# Side-chain replacements in a minibinder against a Xenophilus Fur family regulator

Target, a Fur family transcriptional regulator from Xenophilus: MTPQPASPLLERLRRAGLRPTAARLGILQVFAAAPQEALCAEEVFRRALRQGAPGSLGTVYRTVYQLEARGLLLGETAADGMARYRLTPEGPAACPPLRLRCPSSGRLLELADAPLKERLVAVARREGVDLRGMALVIAPVDEAPGLAR

Starting binder, 68 residues: SERLRNFKQFLREMAETFREEKEAGASDALIGSLAERFYREMFAKLDEIGVSEEEFDEAFDEFFRMIR

Structure prediction before any mutation:
């Protein structure tokens, strides 16, 4: 299967407030070519290299975390402790994915309540925020974790 | 050592990415959640990174100070 054309991905990046660098486009193209597959950063890197995209593994890590922070990727931790990602769905019938982070386990629970999602989108639009193609996460506010154990 | 220096440089670049997202409006809760996952993922690769646990924690102390 050929890679997806770049122009729809350019628009997704612009809506998320990101300039369309070669690294961002190349990585998004990897995900667009495998929309149902959850990929770790190393696999993204290998596929991007095969598609001729420039960059290093470090660039892939930084870009994937940035794309997830903007809701363009859905990330989760697999049973092996490694993060995996897939492209946030963007279709005519798709509401934004909405997940709740469980404070005790860190697991993300998918919330399938369509009326809630529609209300969140409507409220965001009133405030000038376009959430199309972006994942949403609800999490309890807590103190920043102390990782200097 | 060269491994520790390379690891610290990588963490500084990641911290800059997280700060950019924070400046762009990402919530403290989101940034904290992503940073915690990043820490756990890097710790799972500790042998591959090739620094001691003490060096790892020291480098991440700086990282967390940078993204605060």
């Amino acid at each position: 299967m050929t890679p997806q054309p770049a122009s729809p991905l350019l628009e997704r990046l612009r809506r998320a407030g990101l300039r369309p660098t070669a690294a961002r486009l190349g990585i998004l193209q990897v995900f667009a070519a495998a929309p149902q597959e959850a990929l770790c950063a190393e696999e993204v890197f290998r596929r991007a290299l095969r598609q001729g995209a420039p960059g290093s593994l470090g660039t892939v890590y930084r870009t994937v975390y940035q794309l997830e922070a903007r809701g363009l990727l859905l990330g989760e931790t697999a049973a092996d402790g490694m993060a995996r990602y897939r492209l946030t769905p963007e279709g005519p019938a798709a509401c934004p994915p909405l997940r709740l982070r469980c404070p005790s386990s860190g697991r993300l629970l998918e919330l399938a309540d369509a009326p809630l999602k529609e209300r969140l989108v409507a409220v965001a639009r009133r405030e000038g925020v376009d959430l199309r193609g972006m994942a949403l996460v609800i999490a309890p506010v807590d103190e920043a974790p102390g990782l200097a154990r | 050592s060269e491994r520790l220096r390379n690891f610290k440089q990588f963490l500084r670049e990641m911290a800059e990415t997280f700060r950019e997202e924070k400046e762009a409006g990402a919530s403290d809760a989101l940034i904290g959640s992503l940073a915690e996952r990043f820490y756990r993922e890097m710790f799972a690769k500790l042998d591959e990174i090739g620094v001691s646990e003490e060096e790892f924690d020291e480098a991440f102390d700086e990282f967390f100070r940078m993204i605060r």

The site centred on the target's helical residues Tyr61, Arg62, Tyr65, Gln66, Glu68, Ala69 and Arg70, with Glu42 and the strand residues Met82 and Ala83 nearby. The binder, initially the running best, met this surface mainly through the first two of its three helices. All structures and outcomes here were computed, and none was measured in a laboratory.

## 1. Position 6

The first candidate had glutamine in place of Asn6, a binder residue with no steady target contact. Binding was predicted to be poorer. No reliable pose emerged, and the contacts did not explain why.

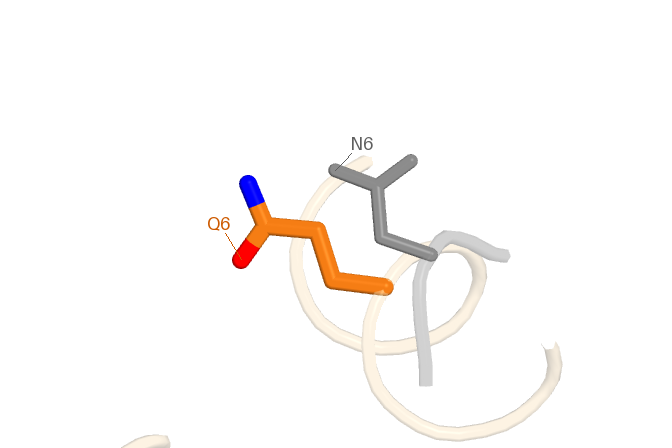
Glutamine (orange) in place of Asn6 (gray), overlaid on the earlier pose, with no target residue (blue elsewhere) near enough to draw. Each close-up shows one of several predicted models, with close polar atoms joined by dashes; the discussion ignores those that don't recur across predictions.

## 2. Position 14

Glutamine went in place of Met14, which lay against the target's Tyr61, Arg62 and Tyr65. The computed outcome was about level with the running best, which was retained. The binder adopted a different pose, with Gln14 making no steady contact, so the tie did not show that a polar amide could do methionine's job.

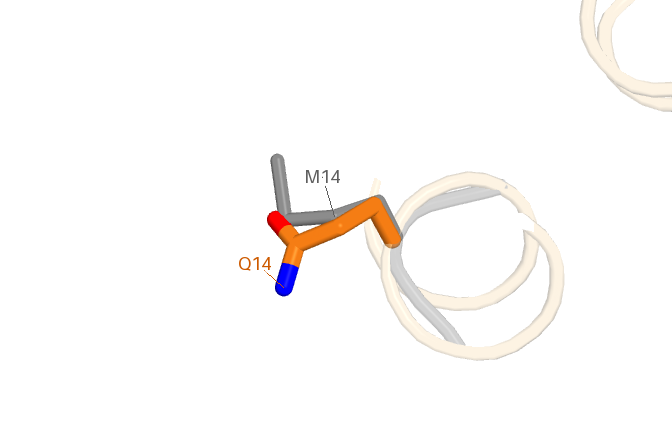
Glutamine in place of Met14, with the old binder overlaid on the new pose.

## 3. Positions 14, 24, 30 and 34

This candidate had asparagine in place of both Met14 and Ala24, and isoleucine in place of both Leu30 and Leu34. Met14 covered the target's Tyr61, Arg62 and Tyr65, Ala24 grazed its Arg70, and both leucines touched its Ala69. The modelled binder held the target less firmly, and its placement was uncertain. Lost hydrophobic packing was plausible, but no single replacement could be blamed.

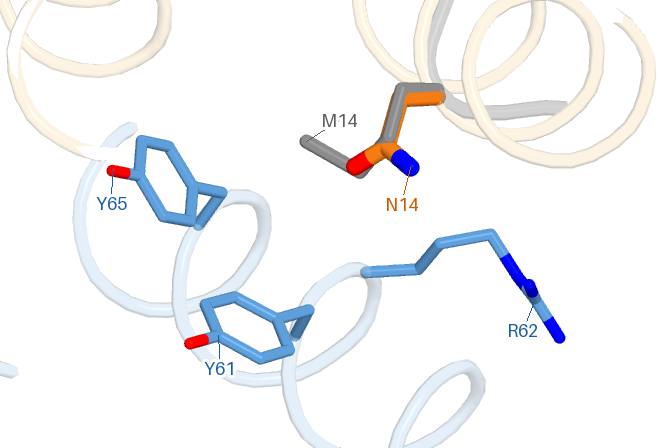
Asparagine in place of Met14, overlaid on the earlier pose by target Tyr61, Arg62 and Tyr65.

## 4. Position 34

Isoleucine was tried alone in place of Leu34, which rested on the target's Ala69. Predicted affinity decreased, and no dependable pose was found. Isoleucine branches next to the backbone, which probably suited this helical position less well.

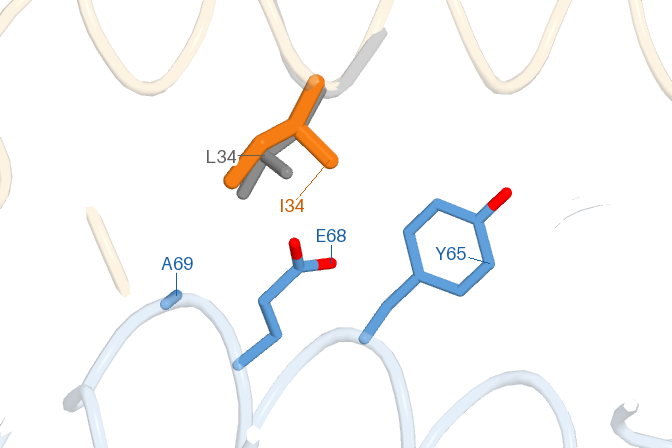
Isoleucine in place of Leu34, overlaid on the earlier pose by target Tyr65, Glu68 and Ala69.

## 5. Position 41

Histidine went in place of Glu41, which hydrogen-bonded to the target's Tyr61 and Tyr65 and touched its Met82. The replacement was predicted to be detrimental, leaving the pose unresolved. In these surroundings, histidine may have been unable to make up for the carboxylate's hydrogen bonds.

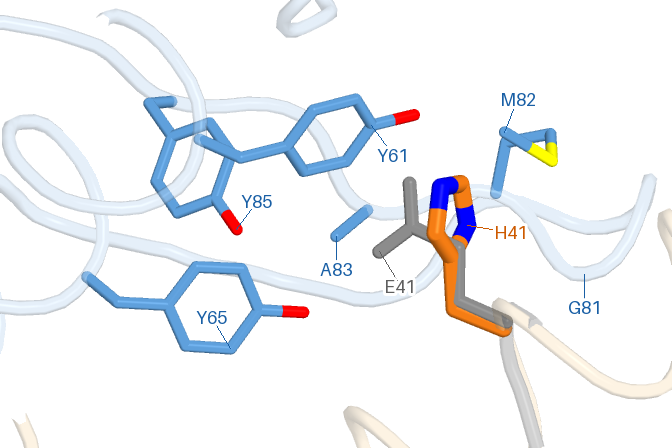
Histidine in place of Glu41, overlaid on the earlier pose by target Tyr61, Tyr65, Met82 and Ala83.

## 6. Positions 21, 30, 36 and 45

Aspartate went in place of Glu21, methionine in place of Leu30, leucine in place of Glu36 and arginine in place of Lys45. On the target, Glu21 engaged Gln66, Ala69 and Arg70, Leu30 touched Ala69, Glu36 touched Pro145, and Lys45 met Glu42, Tyr61 and Met82.

The candidate was predicted to be affinity-lowering and had no clear pose. The shorter aspartate might have strained the salt bridge to the target's Arg70, although its effect was not isolated.

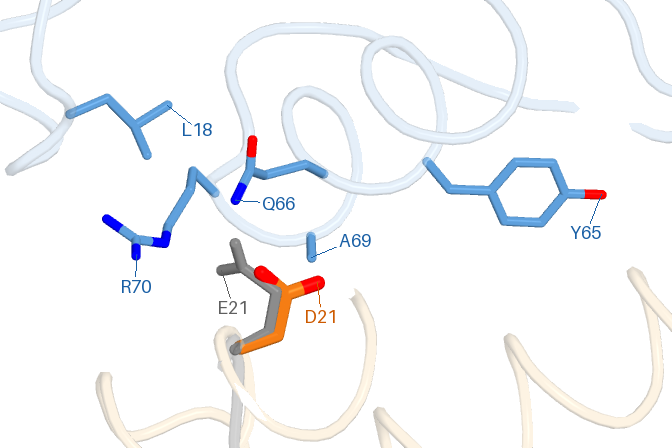
Aspartate in place of Glu21, overlaid on the earlier pose by target Gln66, Ala69 and Arg70.

## 7. Position 14

Isoleucine went in place of Met14, which spanned the target's Tyr61, Arg62 and Tyr65. Binding was expected to be poorer, and the binder could not be placed reliably. Since glutamine had not preserved the pose either, this arrangement seemed to need a side chain that was both flexible and nonpolar.

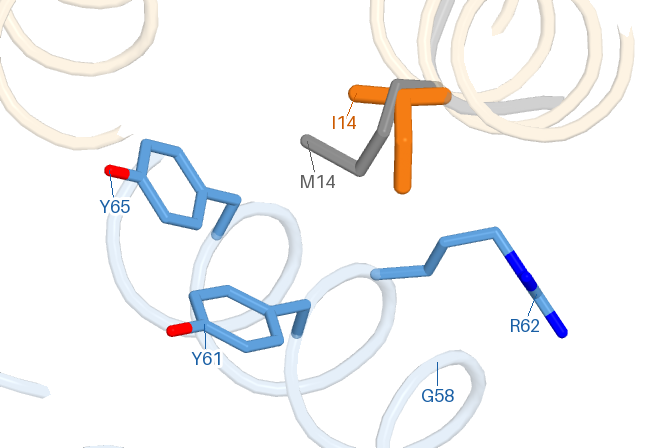
Isoleucine in place of Met14, overlaid on the earlier pose by target Tyr61, Arg62 and Tyr65.

## 8. Position 38

Valine went in place of Phe38, whose ring lay against the target's Tyr65. The computed outcome was negative for binding, with no settled pose. Valine was probably too small to reproduce the aromatic contact.

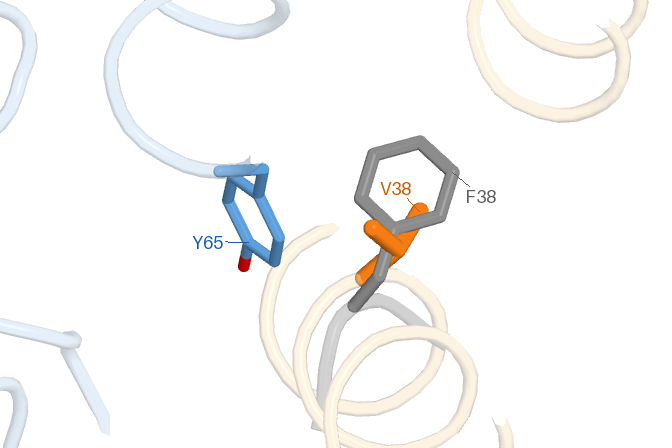
Valine in place of Phe38, overlaid on the earlier pose by target Tyr65.

## 9. Positions 34, 45, 54 and 65

This candidate had methionine in place of both Leu34 and Lys45, lysine in place of Glu54 and glutamate in place of the binder's Arg65. Leu34 touched the target's Ala69, while Lys45 formed a salt bridge with its Glu42, hydrogen-bonded to its Tyr61 and touched its Met82. The other two residues made no steady contact.

The modelled binder held the target far more firmly and became the running best, carrying all four replacements forward. Met34 reached the target's Tyr65 and Glu68 as well as Ala69. Met45 kept only the Met82 contact, and Lys54 and Glu65 remained unengaged. New hydrogen bonds joined the binder's Phe38 backbone to the target's Tyr65, and the binder's Glu41 to the target's Ala83 backbone. Binder Leu30 and Phe64 lost their contacts with target Ala69 and Leu147, respectively.

The longer, unbranched Met34 may have fitted the surface better, but credit belonged to the group as a whole.

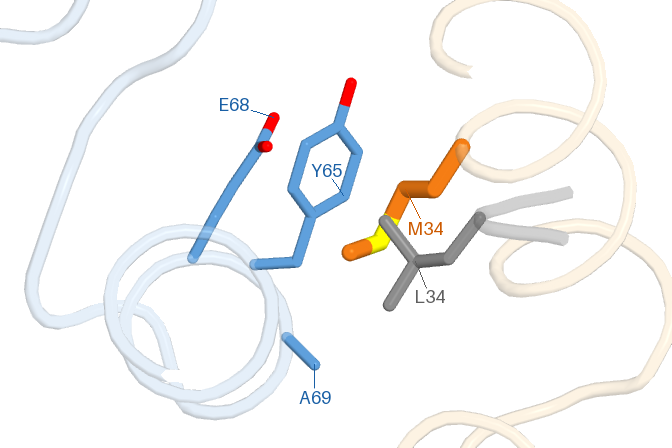
Methionine in place of Leu34, beside target Tyr65, Glu68 and Ala69.

## 10. Positions 10, 14, 21 and 37

Histidine went in place of Phe10, phenylalanine in place of Met14, aspartate in place of Glu21 and glutamine in place of Arg37. On the target, Phe10 touched Gly58 and Tyr61, and Met14 covered Tyr61, Arg62 and Tyr65. Glu21 and Arg37 formed salt bridges with the target's Arg70 and Glu68, respectively.

Predicted affinity fell sharply, and no trustworthy pose remained. Disturbing hydrophobic packing and charge pairing together was probably too much, though the effects could not be separated.

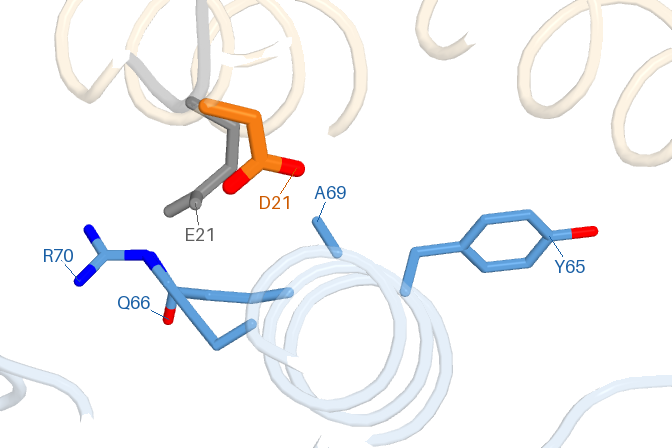
Aspartate in place of Glu21, overlaid on the earlier pose by target Gln66, Ala69 and Arg70.

## 11. Position 21

Histidine went in place of Glu21, which hydrogen-bonded to the target's Gln66, touched its Ala69 and paired with its Arg70. This was predicted to be strongly detrimental, and the pose became uncertain. Histidine offers arginine no negative charge. Together with the aspartate candidates, the result suggested that both charge and reach mattered.

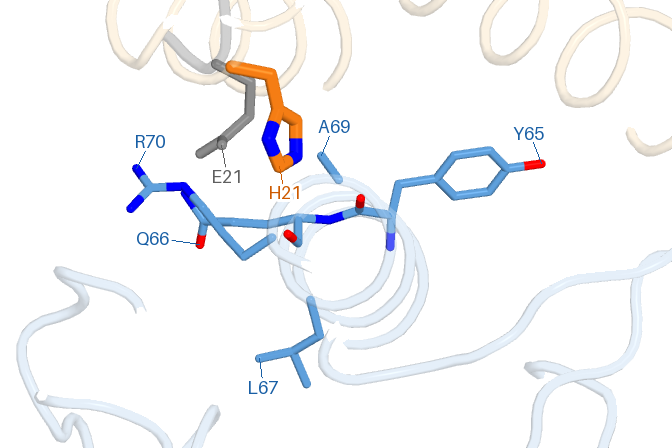
Histidine in place of Glu21, overlaid on the earlier pose by target Gln66, Ala69 and Arg70.

## 12. Position 41

Valine went in place of Glu41, which now touched the target's Tyr61 and Met82 and hydrogen-bonded to its Tyr65 and Ala83 backbone. The candidate was predicted to be strongly affinity-lowering, with no reliable placement. Valine's short side chain cannot form hydrogen bonds and probably left those polar groups unpartnered.

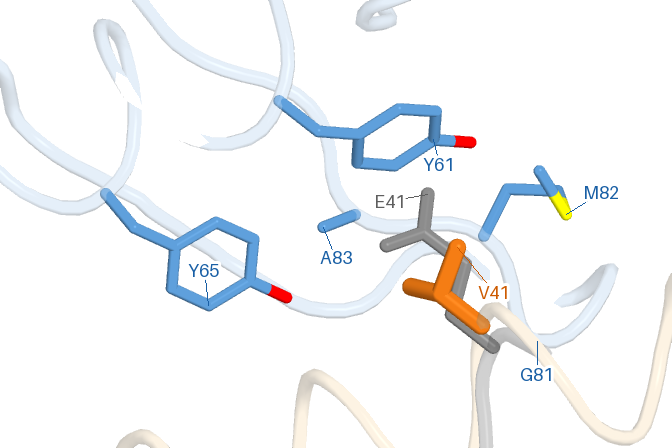
Valine in place of Glu41, overlaid on the earlier pose by target Tyr61, Tyr65, Met82 and Ala83.

## 13. Position 41

Histidine again went in place of Glu41, this time where the glutamate contacted the target's Tyr61, Tyr65, Met82 and Ala83. Binding was predicted to be far better, and the candidate became the running best.

His41 hydrogen-bonded to the target's Glu42, Tyr61 and Ala83 backbone, and nestled against Tyr61, Met82 and Ala83. The binder's Arg37 also gained contact with the target's Gly75 and Glu76, and its Phe38 with Tyr61.

The contrast with candidate 5 showed that context mattered. There, the binder's Lys45, one helical turn away, had engaged the target's Glu42 and Tyr61. Met45 may have freed them for histidine, although three other residues also differed.

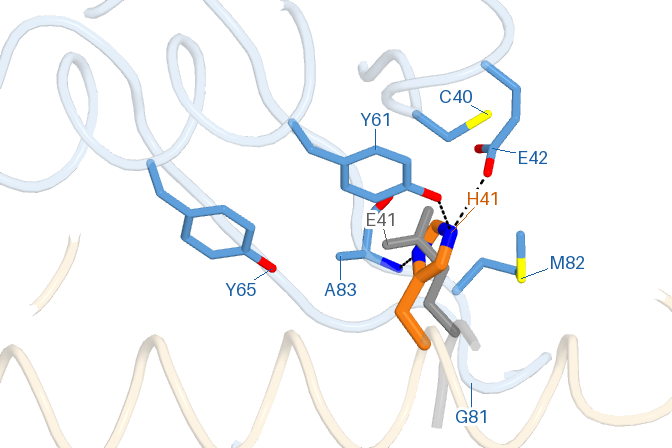
Histidine in place of Glu41, among target Glu42, Tyr61, Tyr65, Met82 and Ala83.

## 14. Positions 13, 21, 40 and 68

Aspartate went in place of Glu13, alanine in place of Glu21, glutamate in place of Arg40 and leucine in place of the binder's Arg68. Glu13 and Glu21 formed salt bridges with the target's Arg62 and Arg70, respectively. Arg40 brushed the target's Gly81, and Arg68 had no steady partner.

The computed outcome was strongly negative for binding, without a clear pose. Alanine could not pair with the target's Arg70, a plausible contributor that was not tested alone.

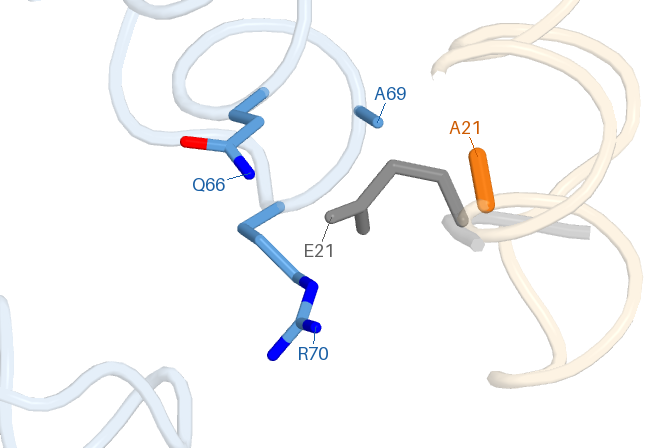
Alanine in place of Glu21, overlaid on the earlier pose by target Gln66, Ala69 and Arg70.

## 15. Position 3

Alanine went in place of Arg3, a first-helix residue with no steady target contact. The modelled binder held the target far less firmly and could not be placed with certainty. The contacts offered no explanation.

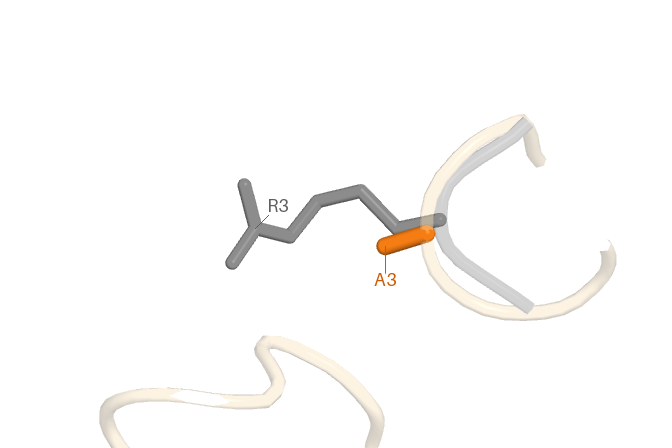
Alanine in place of Arg3, overlaid on the earlier pose.

## 16. Position 39

Lysine went in place of Tyr39, a second-helix residue with no steady target contact. Predicted affinity increased, and the candidate became the running best. Lys39 had no steady contact either, so the interface did not account for the gain.

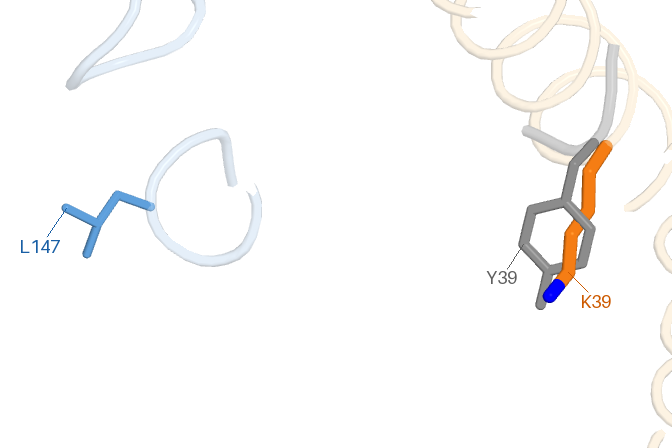
Lysine in place of Tyr39, near target Leu147.

## What the predictions favored

Candidate 16 was the best overall, with a confidently modelled interface and far better predicted binding than the start. It carried Met34, Lys39, His41, Met45, Lys54 and Glu65.

Final binder: SERLRNFKQFLREMAETFREEKEAGASDALIGSMAERFKRHMFAMLDEIGVSEKEFDEAFDEFFEMIR

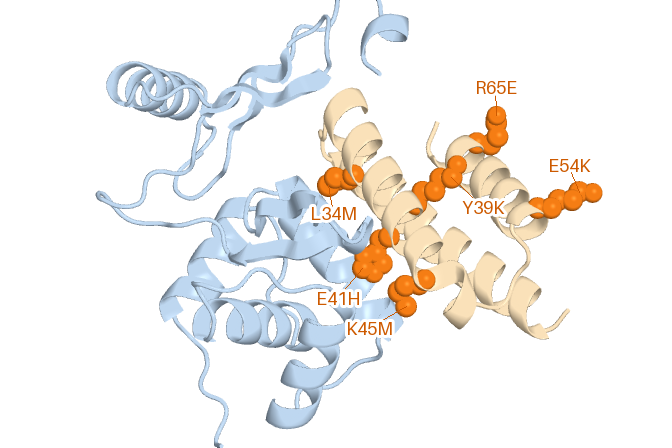
The final complex, with the target pale blue, the binder pale orange and the replaced side chains as orange spheres.

The predictions favored nonpolar cover over the target's Tyr61 and Tyr65, notably flexible Met14 and aromatic Phe38, accompanied by the binder's Phe10, Phe18, Met34 and Met42. Beside this patch they favored Glu21, a long acidic partner for the target's Arg70, while the binder's Arg37 paired with the target's Glu68. Near the target's Glu42 and Ala83 they favored His41, able both to pack and to hydrogen-bond, but only in the background that included Met34 and Met45.

They disfavored side chains branched next to the backbone at binder positions 14, 34, 38 and 41, and loss of the charge at position 21. Positions 3, 6 and 39 showed that even a residue without steady target contact could not be assumed free to change.